Side-chain preferences of a minibinder against a Microviridae nonstructural protein

An isoleucine in a helical stretch of the target lies at the heart of this binding site, with a phenylalanine-bearing loop and several acidic side chains around it. The target is a nonstructural protein, or possibly one domain of it, from an unclassified member of the Microviridae, and the binder is a helical miniprotein of 91 residues. All structures and binding effects described here are predictions, and none has been measured.

Target sequence: MSKKVIVTVRDTKAEAYFSPLFVRSKGEAIRSFADEVNNKDNSIIGQHPEDFHLVYLGTFDEGTAQFELADAPVALARGLDLVRSTE

Starting binder: SLSKKEIKREMKKLKEELVEIVRKYRSSREAMVEKMLEIIEKSNLSEEVKEELKKALRKAAKEIPEHDELGFFRKLMQEMKKIEKRAVARA

Backbone model:
Amino acid sequence: MSKKVIVTVRDTKAEAYFSPLFVRSKGEAIRSFADEVNNKDNSIIGQHPEDFHLVYLGTFDEGTAQFELADAPVALARGLDLVRSTE
Amino acid sequence: SLSKKEIKREMKKLKEELVEIVRKYRSSREAMVEKMLEIIEKSNLSEEVKEELKKALRKAAKEIPEHDELGFFRKLMQEMKKIEKRAVARA
Repeated sequence: MSKKVIVTVRDTKAEAYFSPLFVRSKGEAIRSFADEVNNKDNSIIGQHPEDFHLVYLGTFDEGTAQFELADAPVALARGLDLVRSTE
Repeated sequence: SLSKKEIKREMKKLKEELVEIVRKYRSSREAMVEKMLEIIEKSNLSEEVKEELKKALRKAAKEIPEHDELGFFRKLMQEMKKIEKRAVARA
């Protein structure tokens, strides 16, 4: 009866998306994306947070193997908004 | 041979070029790696450093699944940081 949330990251300069990810919740996705944004040394997202947006695509039902996709990608967070202070 | 500062500058320039390759060639790991190898070969780094970078690139491409573009880049950057540190130490 559990549904996974499907998210991806949009590269706004390339106008393209990374491969989708299955996560437990939108909140988990936002926390993971914030961590990527703040990995300035090793993450392409952290090197250019202004270019990347976290988006929601829909859900996958683990009991039925059915997808329920949003009509279009739904913005969850902009990378720039999640950059932390370095103090 | 390059100074410590020149090595760091060349590595930074290379990292920026590799980012653009990932953004442009994300749909083909093979094409991405081919372009990255070309960029590494054309860099102003020593032949020893270029060989280390090529080995790190091929290793990351082999170990990280093709659908994990972020993981591939992250692994490559981690290895490049180690290579830079060694090269600076030798300078």

That isoleucine is the target's Ile44, against which the binder initially rests Val19, Val22 and Arg23 of helix 1 and Phe73 of helix 4. Arg23 and the loop residue Arg26 reach the target's Asp11, and Arg23 also pairs with its Asp51. The binder's Glu69 and Leu70 cover the target's Phe18, while Arg74, Met77 and Lys81, further along helix 4, meet its Glu36, Asn42 and Asp41. Mutations are always in the binder, and each mutant is compared with the baseline, the best design up to that point.

The R26I mutant ranks higher than the starting design. The loop gives up its salt bridge to the target's Asp11 and instead lays an isoleucine against the target's Phe18. The binder's Arg23 gains contact with the target's Phe52, while the backbone hydrogen bond from its His67 to the target's Ser19 disappears. Since Arg23 already serves Asp11, covering the aromatic ring is probably worth more than a second charge pair. R26I enters the baseline.

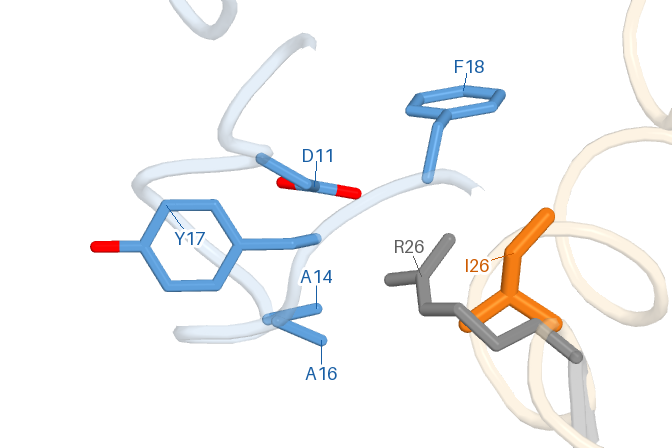
R26I beside the target's Asp11 and Phe18, with the old side chain in gray, the new one in orange and target residues in blue. The close-ups each come from a single predicted structure, whose polar contacts are dashed; a bond that most other predictions lack is treated as absent in the text.

With R23D/F73M, predicted binding is much weaker, and the binder has no reliable placement. Aspartate puts a negative charge where arginine bridged the target's Asp11 and Asp51, and methionine removes the ring that lay across its Asn42, Ser43 and Ile44. Charge repulsion is a likely cause, though the two effects cannot be separated.

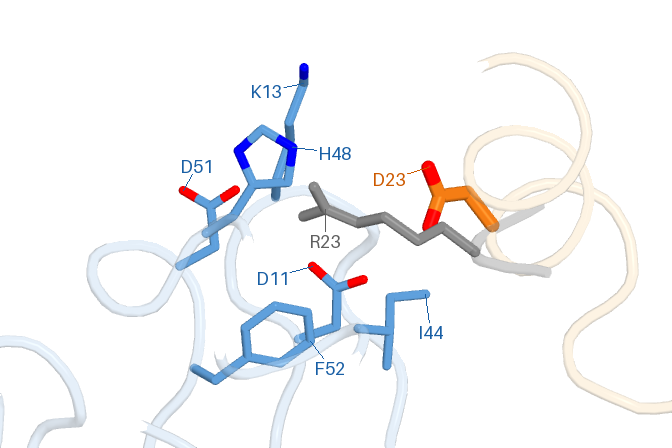
R23D, overlaid on the baseline pose, near the target's Asp11, Ile44, Asp51 and Phe52.

I39M/L76F is favored by the calculation. Neither position, in helices 2 and 4 respectively, touches the target consistently before or after, so the contacts do not explain the gain. The new side chains may improve the binder's internal packing. Both are carried forward.

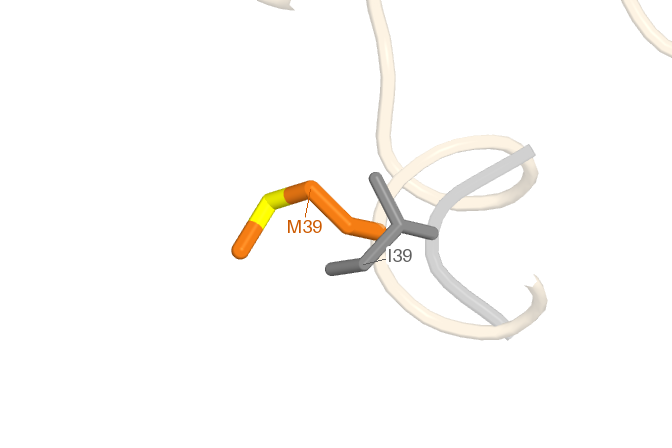
I39M, with no target residue close enough to be drawn.

M80K leaves predicted affinity about the same. Neither methionine nor lysine at this helix 4 position has a lasting contact with the target, which may be why the added charge is tolerated despite small contact shifts elsewhere. The baseline keeps Met80.

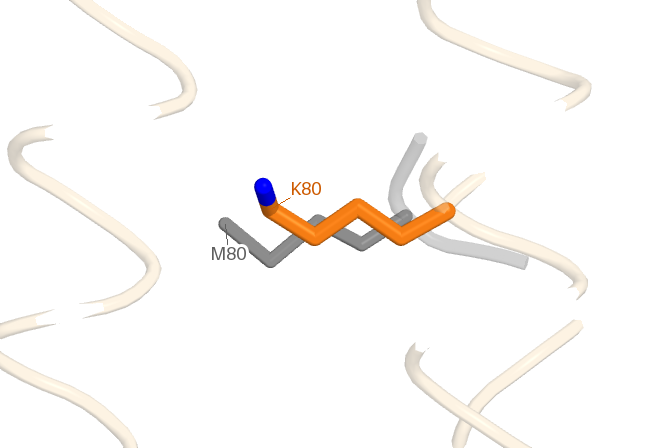
M80K, with no target residue within drawing distance.

K15H/R74K is expected to be a much weaker binder. In helix 1, the baseline's Lys15 hydrogen bonds to the backbone of the target's Asp41, whereas histidine bonds to its Gln47. Lys74 preserves arginine's salt bridge to the target's Glu36 and its contact with Asn42, but the binder's Phe73 and Met77 both lose that asparagine, and Phe73 also loses the adjacent Ser43. The pair seems to loosen helix 4 from this loop even with the charge conserved.

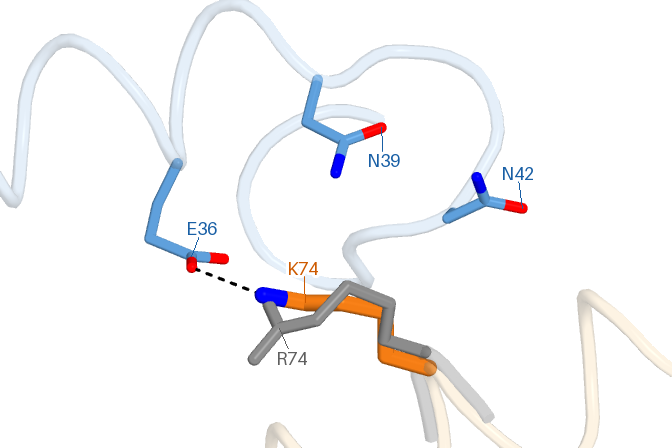
R74K with the target's Glu36, Asn39 and Asn42.

L70P/F73Y ranks lower. Leu70 spans the target's Phe18, Glu36 and Ile45, but proline reaches only Phe18 and may also distort helix 4. Tyrosine keeps the phenylalanine's contacts and adds a hydrogen bond to the target's Gln47. Whatever that bond contributes, the pair is a net loss and is not retained.

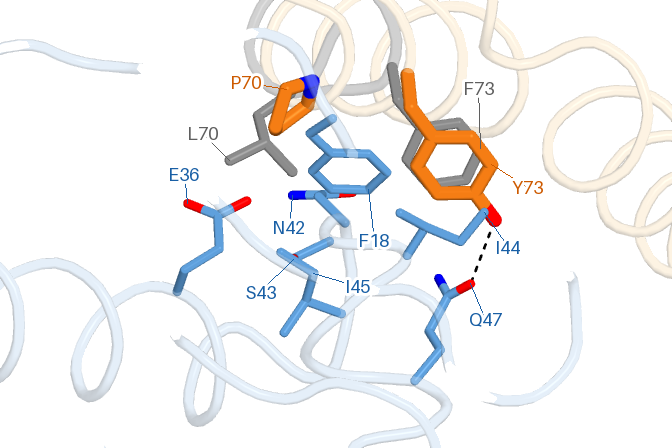
L70P and F73Y among the target's Phe18, Asn42, Ile44, Ile45 and Gln47.

For L70F/F73L, predicted affinity is far lower, and no dependable complex emerges. The exchange conserves hydrophobicity but moves the aromatic ring by one helical turn. Phenylalanine may crowd the space by the target's Phe18 and Ile45, or leucine may cover its Asn42 to Ile44 stretch too thinly. In either case, shape would matter as well as nonpolar character.

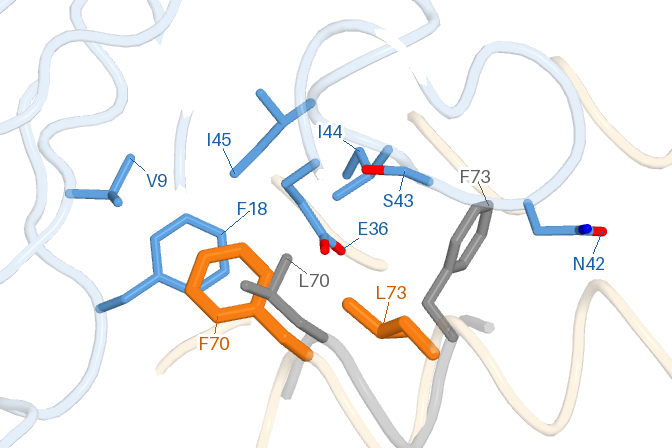
L70F and F73L with the target's Phe18, Asn42, Ser43, Ile44 and Ile45.

E69Q is strongly disfavored by the calculation. Glu69 lies against the target's Phe18 and Ser19 and hydrogen bonds to both the backbone and the side chain of the serine. Glutamine, although almost the same size, holds none of these contacts, and the binder's Val19 and Phe73 also lose some packing. A carboxylate can accept hydrogen bonds on both oxygens, so it probably suits the serine's backbone NH and hydroxyl in a way an amide cannot.

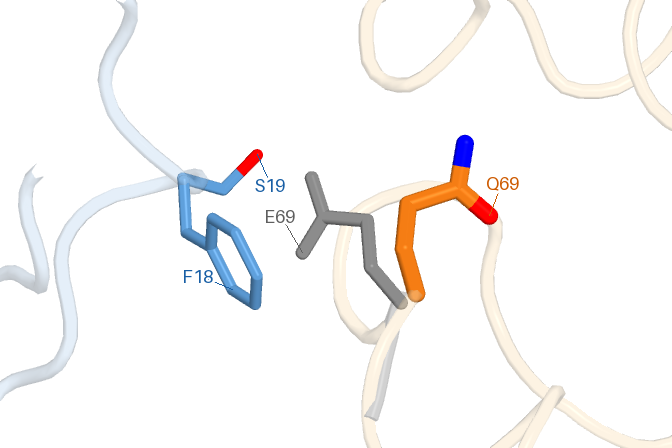
E69Q next to the target's Phe18 and Ser19.

Predicted binding is stronger for L18I/E47K. These binder positions, in helices 1 and 3, stay clear of the target, although the binder's Phe73 now also reaches the target's Gln47. The effect is presumably indirect, perhaps through helix packing or overall charge, and cannot be assigned to either mutation. Both join the baseline.

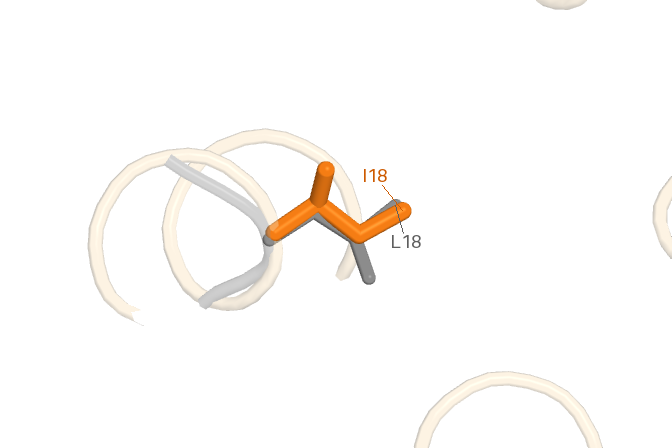
L18I, with no target residue near enough to be shown.

R23V/Q78K ranks far lower and yields no trustworthy binding geometry. Valine can neither pair with the target's Asp11 and Asp51 nor match arginine's reach across its Ile44 and Phe52. The binder's Gln78 only grazes the target's Asn42, which makes the lost arginine the likelier cause.

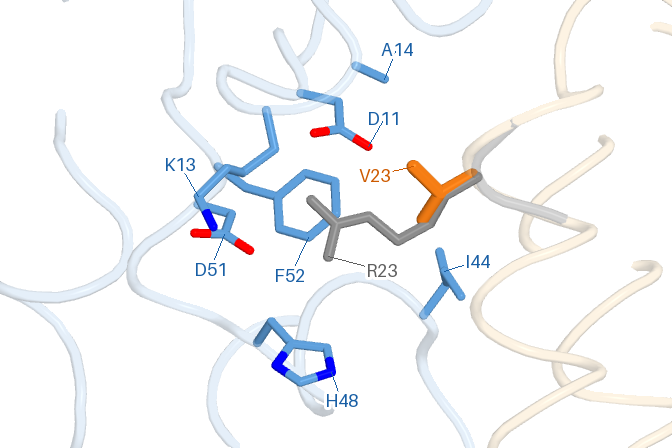
R23V, superimposed on the baseline pose, with the target's Asp11, Ile44, Asp51 and Phe52.

R23V/L70R likewise has much weaker predicted binding, with the placement unresolved. Besides removing the same salt bridges, it brings a charged group to the nonpolar patch formed by the target's Phe18 and Ile45. An arginine there evidently does not make up for the one removed, despite the target's nearby Glu36.

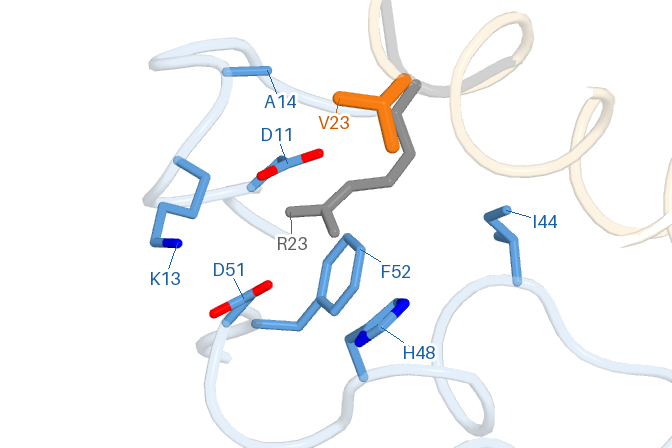
R23V laid onto the baseline pose, facing the target's Asp11, His48, Asp51 and Phe52.

The calculation heavily disfavors V19I/E69R and finds no convincing arrangement of the two chains. Isoleucine adds bulk where the binder's Val19 meets the target's Ile44 and Gln47, and arginine replaces the hydrogen bond acceptor facing its Ser19 with a donor. The second change fits the E69Q result, but crowding in helix 1 may contribute.

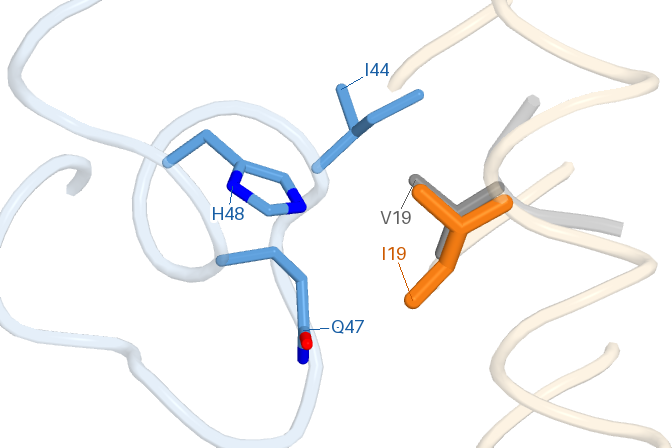
V19I against the target's Ile44, Gln47 and His48.

E69R/M77S is expected to be a weaker binder. Arg69 still touches the target's Phe18 but loses the bonds to its Ser19, and the binder's Ile26 slips off Phe18. Ser77 keeps methionine's contact with the target's Asn42 and adds hydrogen bonds to that residue and to the backbone of Asp41, while the binder's His67 regains its backbone bond to Ser19. These bonds may explain why the penalty is milder than in the preceding mutant, which also differs in carrying V19I. The baseline is unchanged.

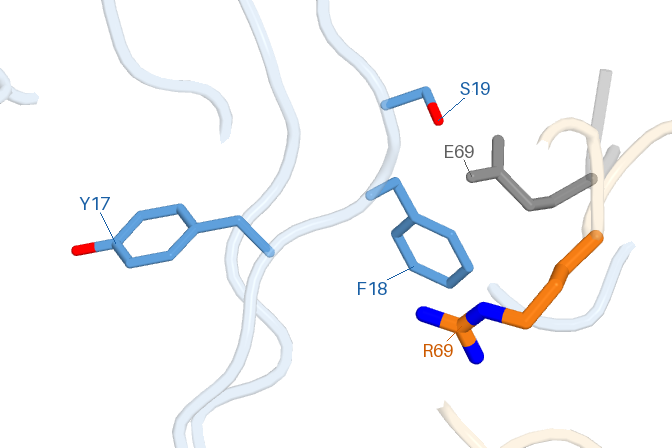
E69R alongside the target's Tyr17, Phe18 and Ser19.

With E69P, predicted affinity is much lower, and the binder's position becomes uncertain. Proline has no side-chain group to bond with the target's Ser19 and may also constrain the backbone of helix 4. As with glutamine and arginine, the missing carboxylate is the simplest explanation.

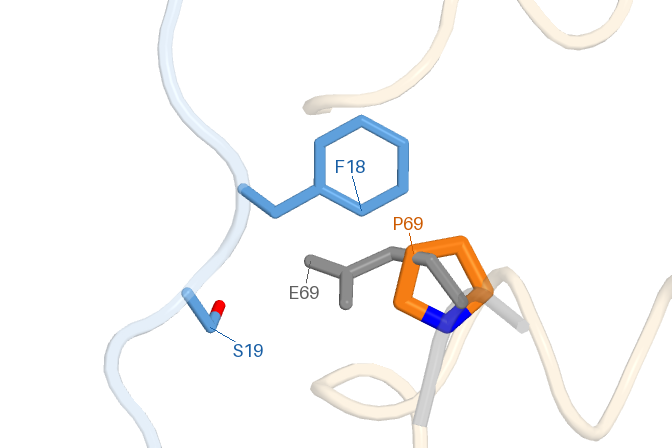
E69P near the target's Phe18 and Ser19.

L70Q/K81Y ranks far below the baseline. Glutamine still lies on the target's Phe18 and Ile45 but no longer reaches its Glu36, and the binder's Phe73 loses the target's Gln47. Tyr81 finds no lasting partner, whereas lysine had brushed the target's Asp41. Setting a polar amide against two hydrophobic side chains is probably costly, though the lost lysine may also count.

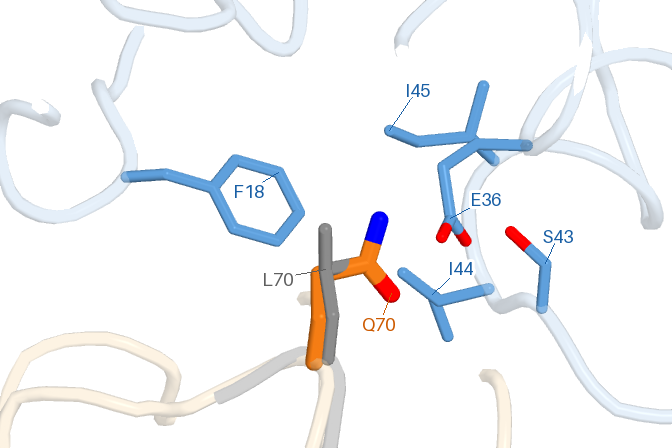
L70Q with the target's Phe18, Glu36 and Ile45.

Q78D weakens predicted binding. Both glutamine and aspartate only skim the target's Asn42, but the binder's Arg74 loses its contact with that residue. The new negative charge, one turn along helix 4, may draw the arginine aside or sit poorly near the acidic target surface.

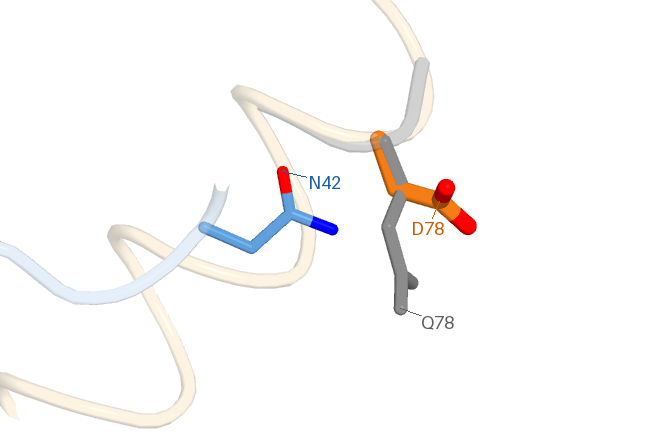
Q78D beside the target's Asn42.

L70I is favored by the calculation. Isoleucine retains the packing on the target's Phe18 and Ile45 and drops the contact with its Glu36. Proline and glutamine also dropped that contact, so its loss is unlikely to be the reason. More plausibly, the branched hydrocarbon fits the nonpolar patch better than leucine does. The baseline takes up L70I.

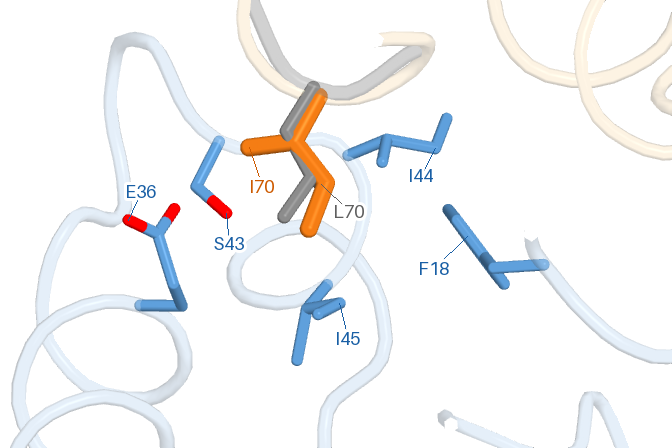
L70I among the target's Phe18, Glu36, Ile44 and Ile45.

Predicted affinity is lower for H67L/Q78L. The leucines, one in a loop and one in helix 4, turn glancing contacts with the target's Ser19 and Asn42 into closer packing. Both partners are polar, however, so the added contact may bring little hydrophobic benefit while removing groups able to hydrogen bond. Neither mutation is kept.

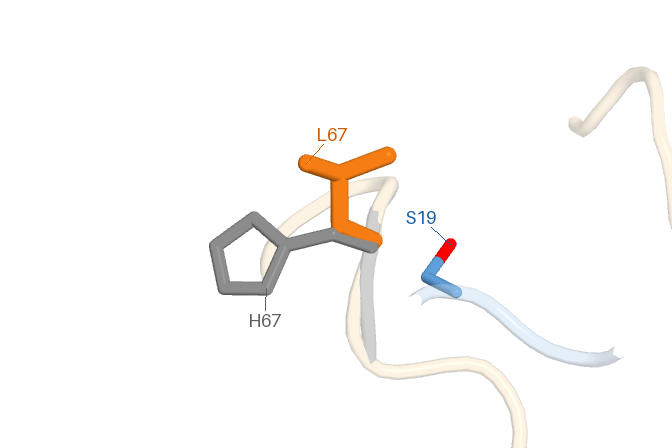
H67L next to the target's Ser19.

I26R/F73W is expected to be a far weaker binder and has no well-defined bound position. It removes the isoleucine from the target's Phe18 and places a larger ring where the binder's Phe73 lies on the target's Asn42, Ser43, Ile44 and Gln47. Earlier designs docked with Arg26, so crowding by tryptophan is a reasonable suspect, although it is not tested alone.

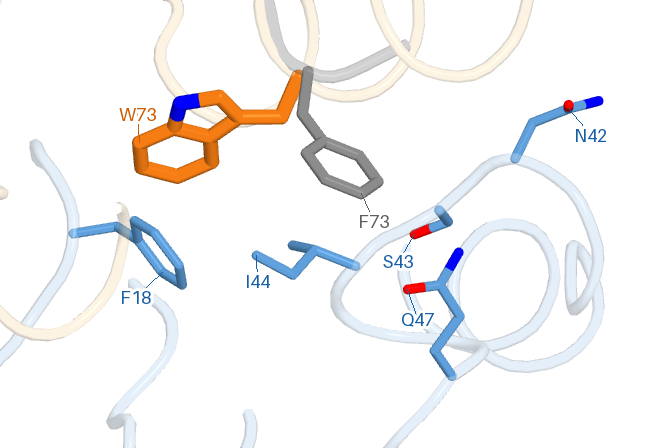
F73W with the target's Phe18, Asn42, Ser43, Ile44 and Gln47.

The best design overall carries L18I/R26I/I39M/E47K/L70I/L76F. It ranks far higher than the starting binder, and its interface is predicted with confidence.

Final binder: SLSKKEIKREMKKLKEEIVEIVRKYISSREAMVEKMLEMIEKSNLSKEVKEELKKALRKAAKEIPEHDEIGFFRKFMQEMKKIEKRAVARA

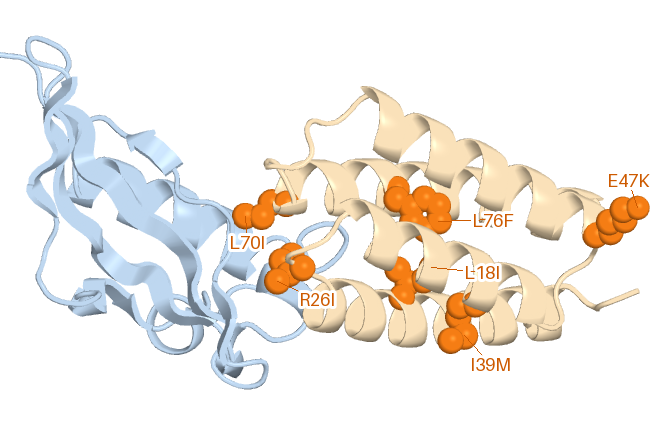
The final complex, with the target in pale blue, the binder in pale orange and side chains that differ from the start as orange spheres.

Against this target, the predictions favor two polar anchors around a closely fitted nonpolar center. One is the binder's Glu69, whose carboxylate bonds to the target's Ser19; glutamine and proline are each strongly disfavored there. The other is Arg23, which bridges the target's Asp11 and Asp51. Every mutant lacking it ranks far lower, though each carries a second mutation.

In the center, the calculation prefers isoleucine at binder positions 26 and 70, both on the target's Phe18 and the latter also on its Ile45. The binder's Val19, Val22 and Phe73 cover the target's Ile44, and no mutant replacing Phe73 is favored. At the rim, the binder's Arg74 pairs with the target's Glu36, Met77 rests on its Asn42, and Lys15 bonds to its Asp41 backbone. Mutations away from the interface can also raise predicted affinity, for reasons the contacts leave open.

The calculation disfavors an acid at binder position 78 and, on the less direct evidence of paired mutations, polar, aromatic or proline side chains at 70, tryptophan at 73, and leucines facing the target's Ser19 and Asn42. The favored designs keep both anchors and meet the target's nonpolar residues with hydrophobic side chains of fitting size and shape.